# Reading a minibinder's interface with a DinB family protein

The starting design is a 64-residue minibinder with four helices, which presses its second helix against a DinB family protein from Bacteroidota. Every structure and outcome here comes from computation, and none from measurement.

Target sequence: MTQHFKYLRTIRANLLKASDNLSLEELNKIPQGFNNNMIWNLGHIVSTYNNLIYKLSGLPGHVDPSFVQRYQKGSAPDPKTPVGQADVDYIKNSITQFVDLTEDDYESGAFDSFKEYQTSFGVILQSVEDAIIFNNVHEGLHLGYTMALKKAVRA

Starting design: MKFSLDAMIEELEANPDDQKLARAFANFADMVNKGMPAQEAYDLYLKFVESGDLEEMRKIVRSL

Here is the predicted structure of the unmutated complex.
């Protein structure tokens, strides 16, 4: 599993790099023709990571449940309530820190059971190992999304 | 044509000024994240990139 945690750290470094020089206004901007923004995509990878690895394992995880609900599948940013700097900082810190916590939890044997899950990619997840591997694919999708948003935000 | 995330990302990187491609990719990702099977979403992506009807693509996303 060590290689998959290494890949996740690399993907997350690139996700942070894609957002590094964006202002709070740019992070919240929903460009014409888009349905969400940069900060929602960063929050969504944290929410999905928690759900695929911890929630499907019957564990509380390291992410606040109200945060998970705010950024989960089917959510969208509300243009009338932009995300503030404190929430941006929480999202970026979560992206930076939680891979090490998950690797420690995995090596300590914290993951005992897993609820089978059918993904939109046609992959069936039957274990936490499957979830960790698939989460890298999902975060790679959102890396592409951040590239698309960055180009549109500054057009 | 078979769905390939790597190919889609490579196309975005190779075409940094293509705003239509960026919009199409984003709406593809939205369809997948709303539960559309990735191959189905990719077929729509190819269709709408070719036709340029990206607002029609976005309407499909909003209907999911």

Along helix 2, the binder's Phe25, Ala26, Phe28 and Ala29 cover a patch formed by the target's Phe34, Leu141, Gly144 and Tyr145. The binder's Asn27 and Asp30 hydrogen-bond to the target loop around Asn35, and its Asn33 to the target's His138 and His142. Helix 1 lies along the target helix carrying Leu141, helix 3 meets the target's Ser120 and Phe121, and helix 4 reaches the target's Gly33 and Asn35.

Each variant is built from, and compared with, the working design, meaning the best so far. All substitutions are in the binder.

## 1. Positions 16 and 23

Problem: What happens on changing proline 16 to leucine, in a loop, and arginine 23 to lysine, in helix 2?

Solution: The variant ranks higher and becomes the working design. Pro16 only grazes the target's Lys151, whereas the longer Leu16 rests against both Lys151 and Met147. Lys23 keeps arginine's contact with the target's Phe34 and adds Gly33. The binder's Asp17 gains a salt bridge to the target's Lys151, while its Ile9 leaves the target's Gly144. Broader packing and the charge pair plausibly help, but neither substitution can take sole credit.

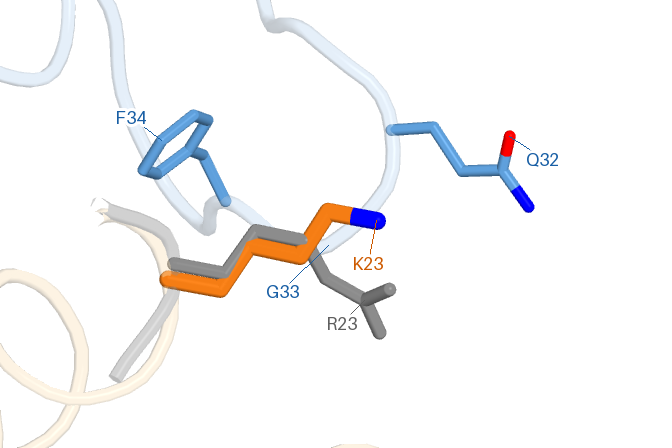
Arginine 23 to lysine beside the target's Gln32, Gly33 and Phe34, with the old side chain gray, the new one orange and target residues blue. Throughout, dashed lines are the polar contacts of just the one model drawn; the text counts only contacts that most of the models share.

## 2. Positions 25 and 55

Problem: How does the design respond to phenylalanine 25 to methionine, in helix 2, with glutamate 55 to leucine, in helix 4?

Solution: It ranks far lower. No reliable pose emerges, so the new contacts are unknown. Phe25 spans the target's Leu141, Gly144 and Tyr145, while Glu55 only brushes the target's Gly33. Losing the ring is the likelier cause, though the pairing leaves that open.

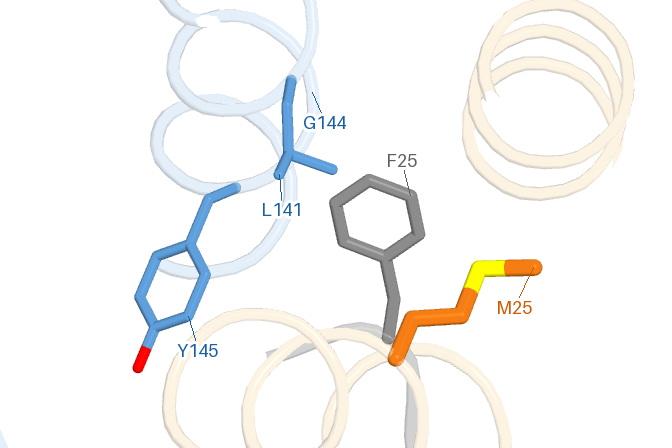
Phenylalanine 25 to methionine, with the target's Leu141, Gly144 and Tyr145.

## 3. Positions 17 and 25

Problem: What about aspartate 17 to glutamate, in the loop, with phenylalanine 25 to valine?

Solution: This variant underperforms badly in silico, with no trustworthy placement on the target. Glutamate keeps the charge that Asp17 offers the target's Lys151, at greater length. Valine is much smaller than phenylalanine and probably cannot cover the same patch, but either substitution could contribute.

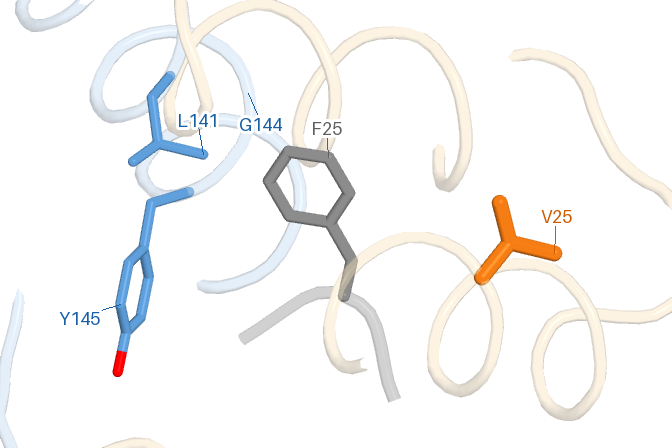
Phenylalanine 25 to valine, laid onto the earlier pose, with the target's Leu141, Gly144 and Tyr145.

## 4. Position 34

Problem: Does lysine 34 to asparagine, in helix 2, make a difference?

Solution: Yes, the variant ranks far lower, and the binder sits differently. Lys34 scarcely meets the target's Lys73, and Asn34 has no consistent partner. So small a change in contacts does not explain the drop. Asparagine favors helices less than lysine does, which may unsettle this end of helix 2.

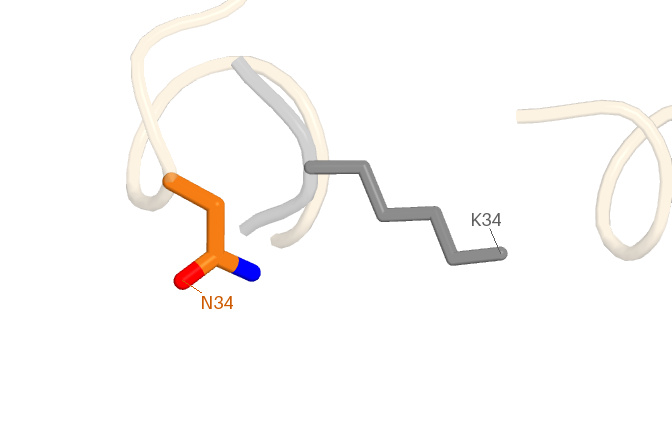
Lysine 34 to asparagine, with the old binder laid onto the new pose and no target residue near enough to draw.

## 5. Position 58

Problem: What follows from arginine 58 to methionine, in helix 4?

Solution: The ranking is about level, and the working design stays. Arg58 lies against the target's Gly33 and hydrogen-bonds to the Phe34 backbone and Asn35. Methionine keeps only the Gly33 contact. Those hydrogen bonds appear dispensable, perhaps because water competes for them.

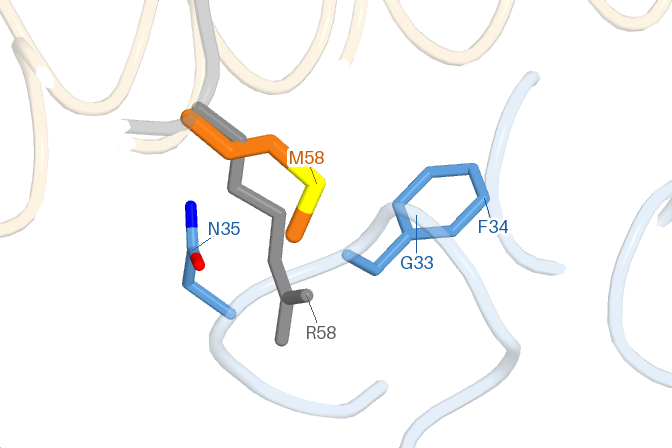
Arginine 58 to methionine, with the target's Gly33, Phe34 and Asn35.

## 6. Position 5

Problem: How does leucine 5 to valine fare in helix 1?

Solution: It ranks lower. Val5 keeps leucine's contact with the target's Leu141 and adds Phe121 and Val137, and the binder's Ile9 reaches the target's Gly140. However, the binder's Asn33 trades its bonds to the target's His138 and His142 for one to the Gly74 backbone, and its Val32 loses a backbone bond to the target's Ser120. The shorter side chain may shift how the binder sits, at the expense of polar contacts elsewhere.

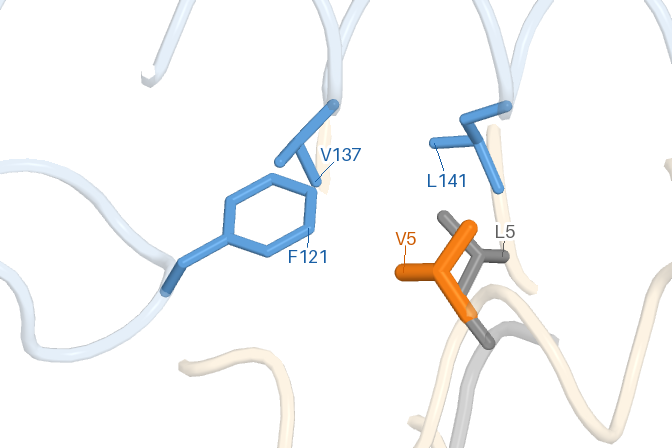
Leucine 5 to valine, with the target's Phe121, Val137 and Leu141.

## 7. Position 33

Problem: What is the effect of asparagine 33 to aspartate, in helix 2?

Solution: The variant outperforms the working design in silico and replaces it. Asp33 preserves the hydrogen bonds to the target's His138 and His142, and now also touches and hydrogen-bonds to His44. The two side chains are almost the same shape, so the gain probably comes from the negatively charged carboxylate, a good acceptor for clustered histidines.

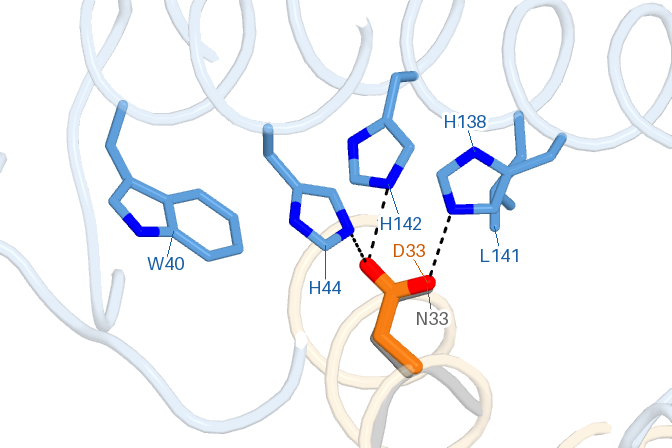
Asparagine 33 to aspartate, with the target's Trp40, His44, His138, Leu141 and His142.

## 8. Positions 25 and 33

Problem: Where does phenylalanine 25 to methionine, combined with aspartate 33 to glutamate, leave the design?

Solution: It ranks far lower. Glu33 retains the bonds to the target's histidines and adds a backbone bond to Gly74, but Met25 finds no lasting contact. Helix 1 rearranges too: the binder's Leu5 moves from the target's Leu141 to Val137, and its Glu13 leaves the target's Met147. This points toward the missing ring without clearing the longer acid.

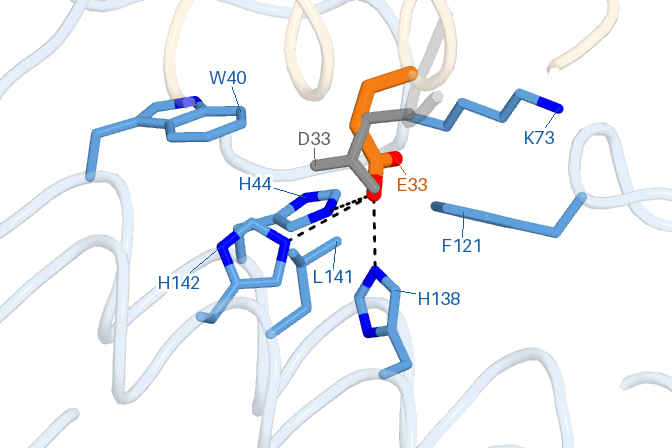
Aspartate 33 to glutamate, with target residues including His44, His138 and His142.

## 9. Positions 26 and 58

Problem: What comes of alanine 26 to lysine, in helix 2, alongside arginine 58 to methionine?

Solution: The variant falls far below the working design, and its pose is too uncertain to read. Ala26 tucks against the target's Phe34 and Tyr145, where a long, charged lysine probably lacks room. Met58 gives up arginine's hydrogen bonding, but that mattered little in variant 5, so suspicion falls on Lys26.

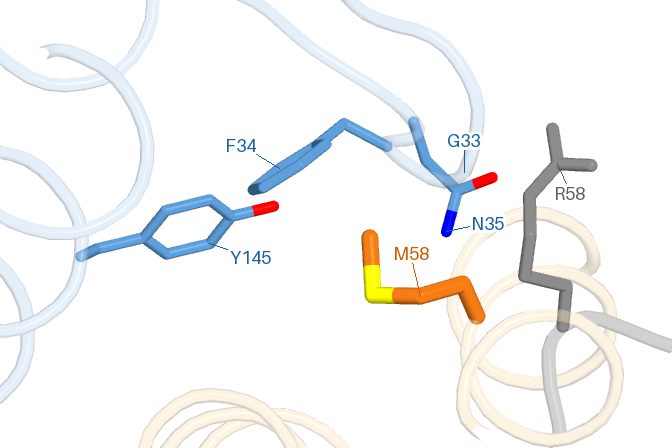
Arginine 58 to methionine, laid onto the earlier pose, with the target's Gly33, Phe34, Asn35 and Tyr145.

## 10. Positions 9 and 58

Problem: And if arginine 58 to methionine comes with isoleucine 9 to leucine, in helix 1?

Solution: This pair ranks higher, and both substitutions enter the working design. Met58 gives up the bond to the target's Asn35 and lies against Gly33 and Phe34. Position 9 stays marginal, with Ile9 skimming the target's Gly140 and Met147, and Leu9 skimming Gly140 and Gly144. The binder's Leu12 leaves the target's Ala148. These contacts do not clearly explain the gain. Leucine's stronger helix preference may help, but it is not tested alone.

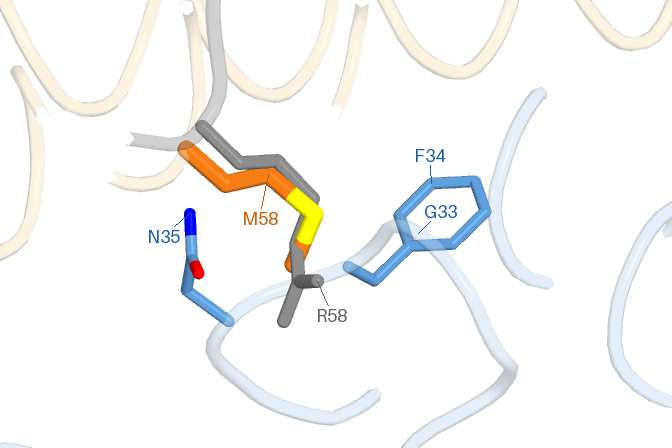
Arginine 58 to methionine, with the target's Gly33, Phe34 and Asn35.

## 11. Positions 25 and 58

Problem: How do phenylalanine 25 to histidine and methionine 58 to aspartate perform together?

Solution: They underperform by a wide margin in silico, yielding no dependable pose. Histidine offers a smaller, more polar ring to the target's Leu141, Gly144 and Tyr145. Aspartate puts a short, charged group where methionine meets the target's Gly33 and Phe34. Both plausibly spoil nonpolar packing, and their effects cannot be separated.

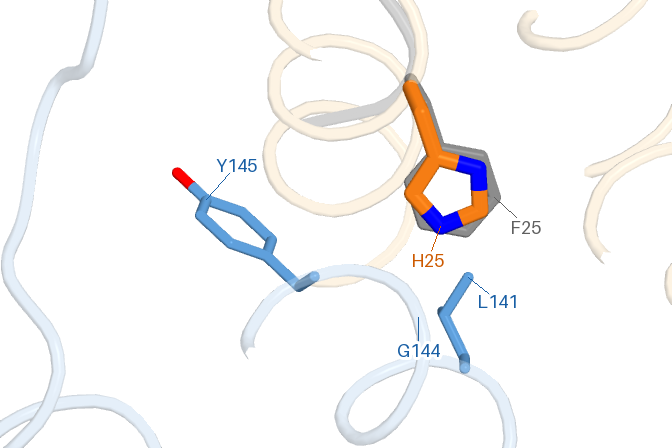
Phenylalanine 25 to histidine, with the target's Leu141, Gly144 and Tyr145.

## 12. Positions 12 and 22

Problem: What results from leucine 12 to isoleucine, in helix 1, with alanine 22 to glycine, in helix 2?

Solution: The variant ranks far lower. Leu12 rests on the target's Gly144, but Ile12 holds no stable contact. Ala22 sits against the target's Ala148, whereas Gly22 only grazes it and Phe34. The binder's Lys23 gains a bond to the backbone of the target's Gln32, evidently too little to compensate. Both substitutions reduce packing, and both may weaken their helices.

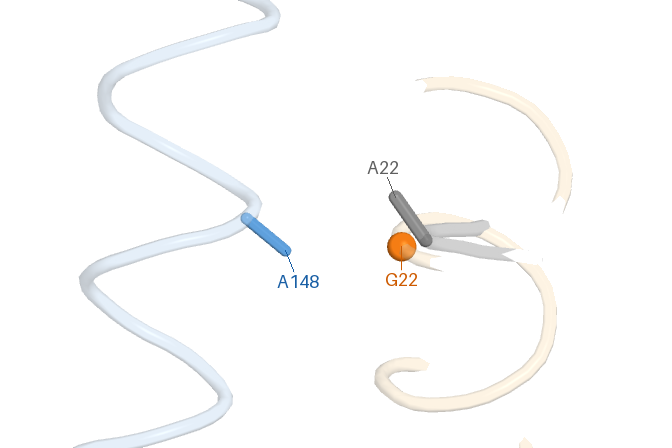
Alanine 22 to glycine, with the target's Ala148.

## 13. Position 28

Problem: What does phenylalanine 28 to tyrosine do in helix 2?

Solution: It sends the ranking far lower. Phe28 presses on the target's Leu141, while Tyr28 makes only glancing contact with Leu141 and Phe121. The added hydroxyl finds no hydrogen-bond partner on the target, and its bulk or polarity may keep the ring from settling.

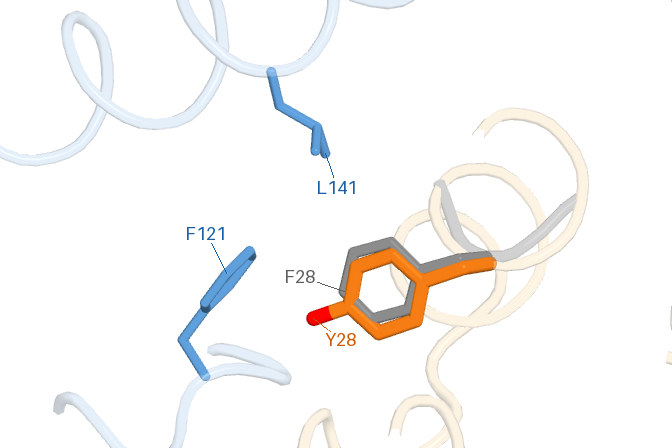
Phenylalanine 28 to tyrosine, with the target's Phe121 and Leu141.

## 14. Position 23

Problem: How does lysine 23 to leucine compare?

Solution: The variant underperforms in silico. Leucine meets the target's Gly33 and Phe34 just as lysine does, although the binder's Leu5 loses the target's Phe121. The local contacts do not account for the result. A flexible chain with a charged tip may suit this loop better.

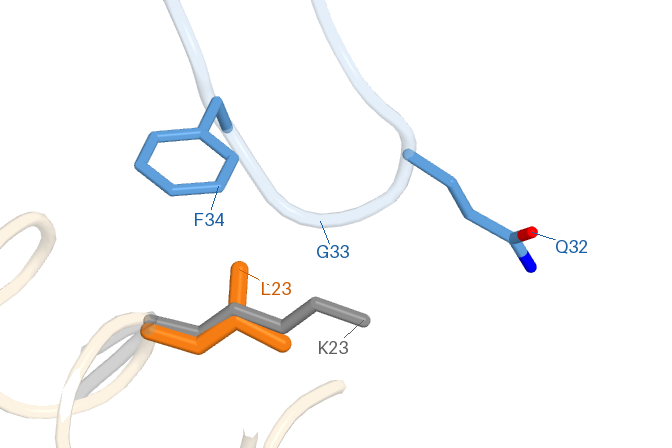
Lysine 23 to leucine, with the target's Gln32, Gly33 and Phe34.

## 15. Position 5

Problem: What happens with leucine 5 to tyrosine?

Solution: The design ranks lower. Tyr5 keeps the contacts with the target's Phe121 and Leu141, adds Val137, and hydrogen-bonds to the backbones of Val137 and Leu141. As with valine, added contacts do not mean stronger predicted binding. Leucine's size and shape may simply fit better than a smaller or larger side chain.

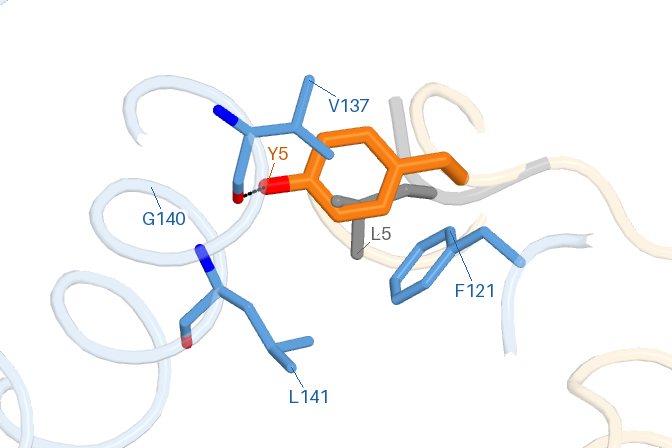
Leucine 5 to tyrosine, with the target's Phe121, Val137, Gly140 and Leu141.

## 16. Position 25

Problem: What does phenylalanine 25 to methionine do on its own?

Solution: It ranks far lower, so this substitution alone suffices for a large loss. Met25 keeps no regular contact with the target's Leu141, Gly144 or Tyr145. The binder's Ala22 and Phe28 also lose their packing, and its Val32 merely touches the target's Ser120 instead of hydrogen-bonding. New contacts from the binder's Lys23 and Val61 do not make up for this. A broad, rigid, nonpolar ring seems to seat helix 2, which also fits the valine and histidine variants.

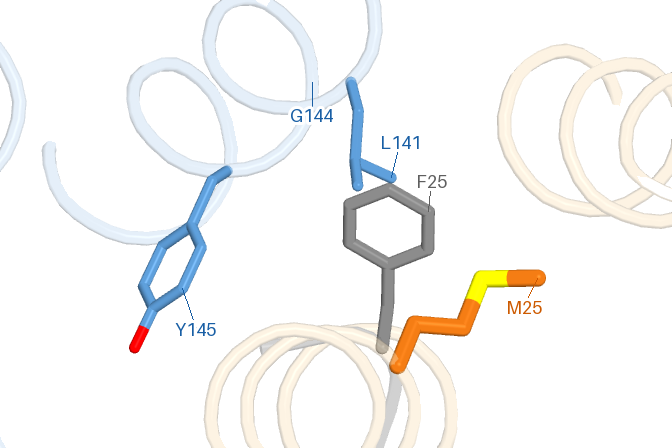
Phenylalanine 25 to methionine, with the target's Leu141, Gly144 and Tyr145.

## 17. Positions 5 and 33

Problem: How does the design take leucine 5 to isoleucine with aspartate 33 to glutamine?

Solution: It underperforms in silico. Ile5 keeps leucine's partners, the target's Phe121 and Leu141. Gln33 abandons the target's histidines for Trp40 and the Ser75 backbone, and the binder's Ala22, Phe25 and Phe28 each lose some packing. Removing the carboxylate is a plausible cause, though isoleucine's shape may contribute.

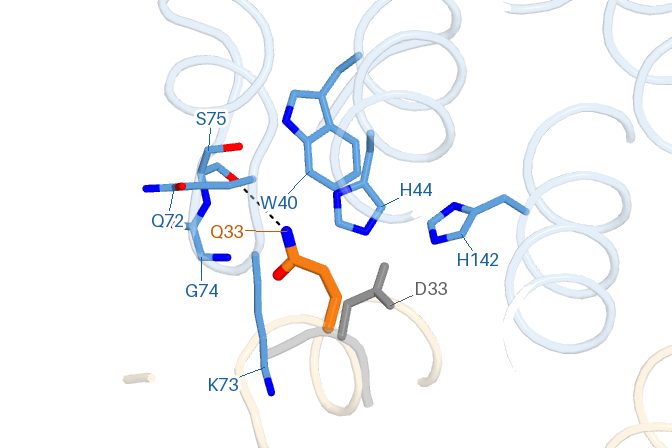
Aspartate 33 to glutamine, with target residues including Trp40, His44, Ser75 and His142.

## 18. Position 38

Problem: What changes with alanine 38 to isoleucine, in helix 3?

Solution: The variant ranks lower. Ile38 retains the backbone bond to the target's Ser120 and the contact with Phe121, but the binder's Phe3 and Leu5 both lose that ring. The extra bulk probably crowds them away.

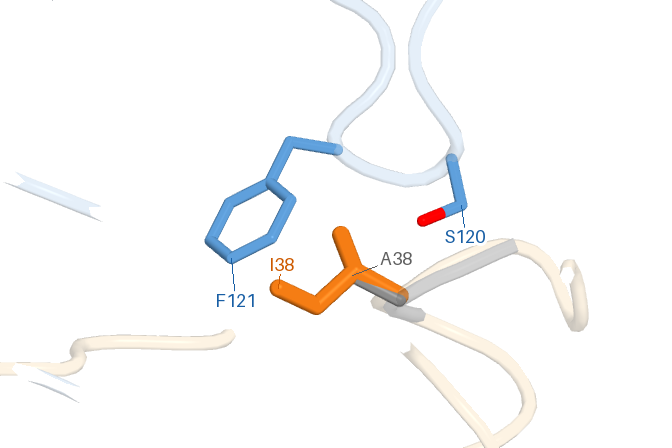
Alanine 38 to isoleucine, with the target's Ser120 and Phe121.

## 19. Positions 30 and 35

Problem: What follows from aspartate 30 to glutamate, in helix 2, with glycine 35 to serine, in the next loop?

Solution: The variant ranks far lower and has no credible pose. Asp30 hydrogen-bonds to the target's Asn35, Asn36 and Tyr145, an arrangement a longer acid may overshoot. The binder's Gly35 hardly reaches the target's Ser120, but may permit a turn that serine resists. Either could be responsible.

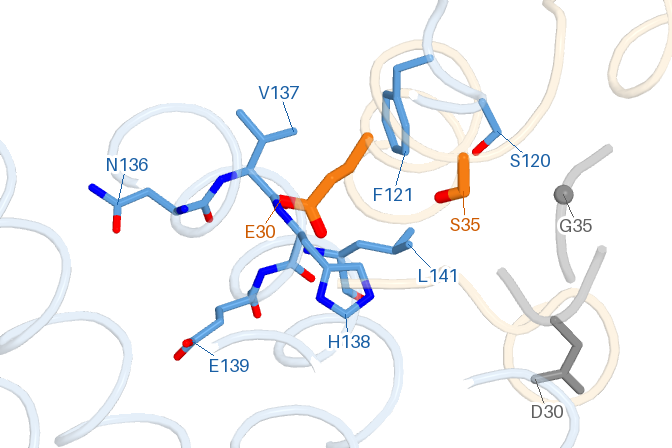
Aspartate 30 to glutamate and glycine 35 to serine, laid onto the earlier pose, with target residues including Ser120, Phe121, His138 and Leu141.

## What this target wants

The best design is variant 10, which ranks far higher than the start and has a confidently predicted interface. It carries isoleucine 9 to leucine, proline 16 to leucine, arginine 23 to lysine, asparagine 33 to aspartate and arginine 58 to methionine.

Final design: MKFSLDAMLEELEANLDDQKLAKAFANFADMVDKGMPAQEAYDLYLKFVESGDLEEMMKIVRSL

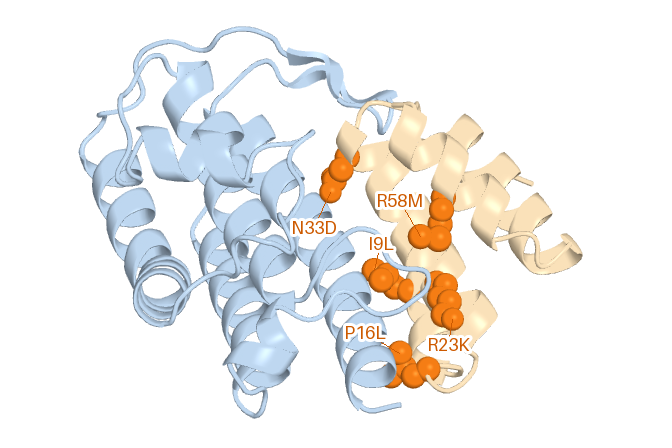
The final complex, with the target pale blue, the binder pale orange and side chains that differ from the start as orange spheres.

The predictions favor a nonpolar center on helix 2, with phenylalanine at binder positions 25 and 28 against the target's Leu141 and its surroundings. Paired substitutions suggest keeping alanine at 22 and 26. For polar contacts, they favor aspartate at 33 facing the target's His44, His138 and His142 and, less certainly, aspartate at 30 facing the target's Asn35, Asn36 and Tyr145.

At the edges, they favor leucine at binder position 5 and a small alanine at 38 beside the target's Phe121, with lysines at 23 and 34. The binder's Leu16 and Asp17 suit the target's Lys151, and position 58 accepts arginine or methionine. The predictions argue against replacing the central rings, even with similar side chains, and against crowding the alanine sites or trading a close fit for extra contacts.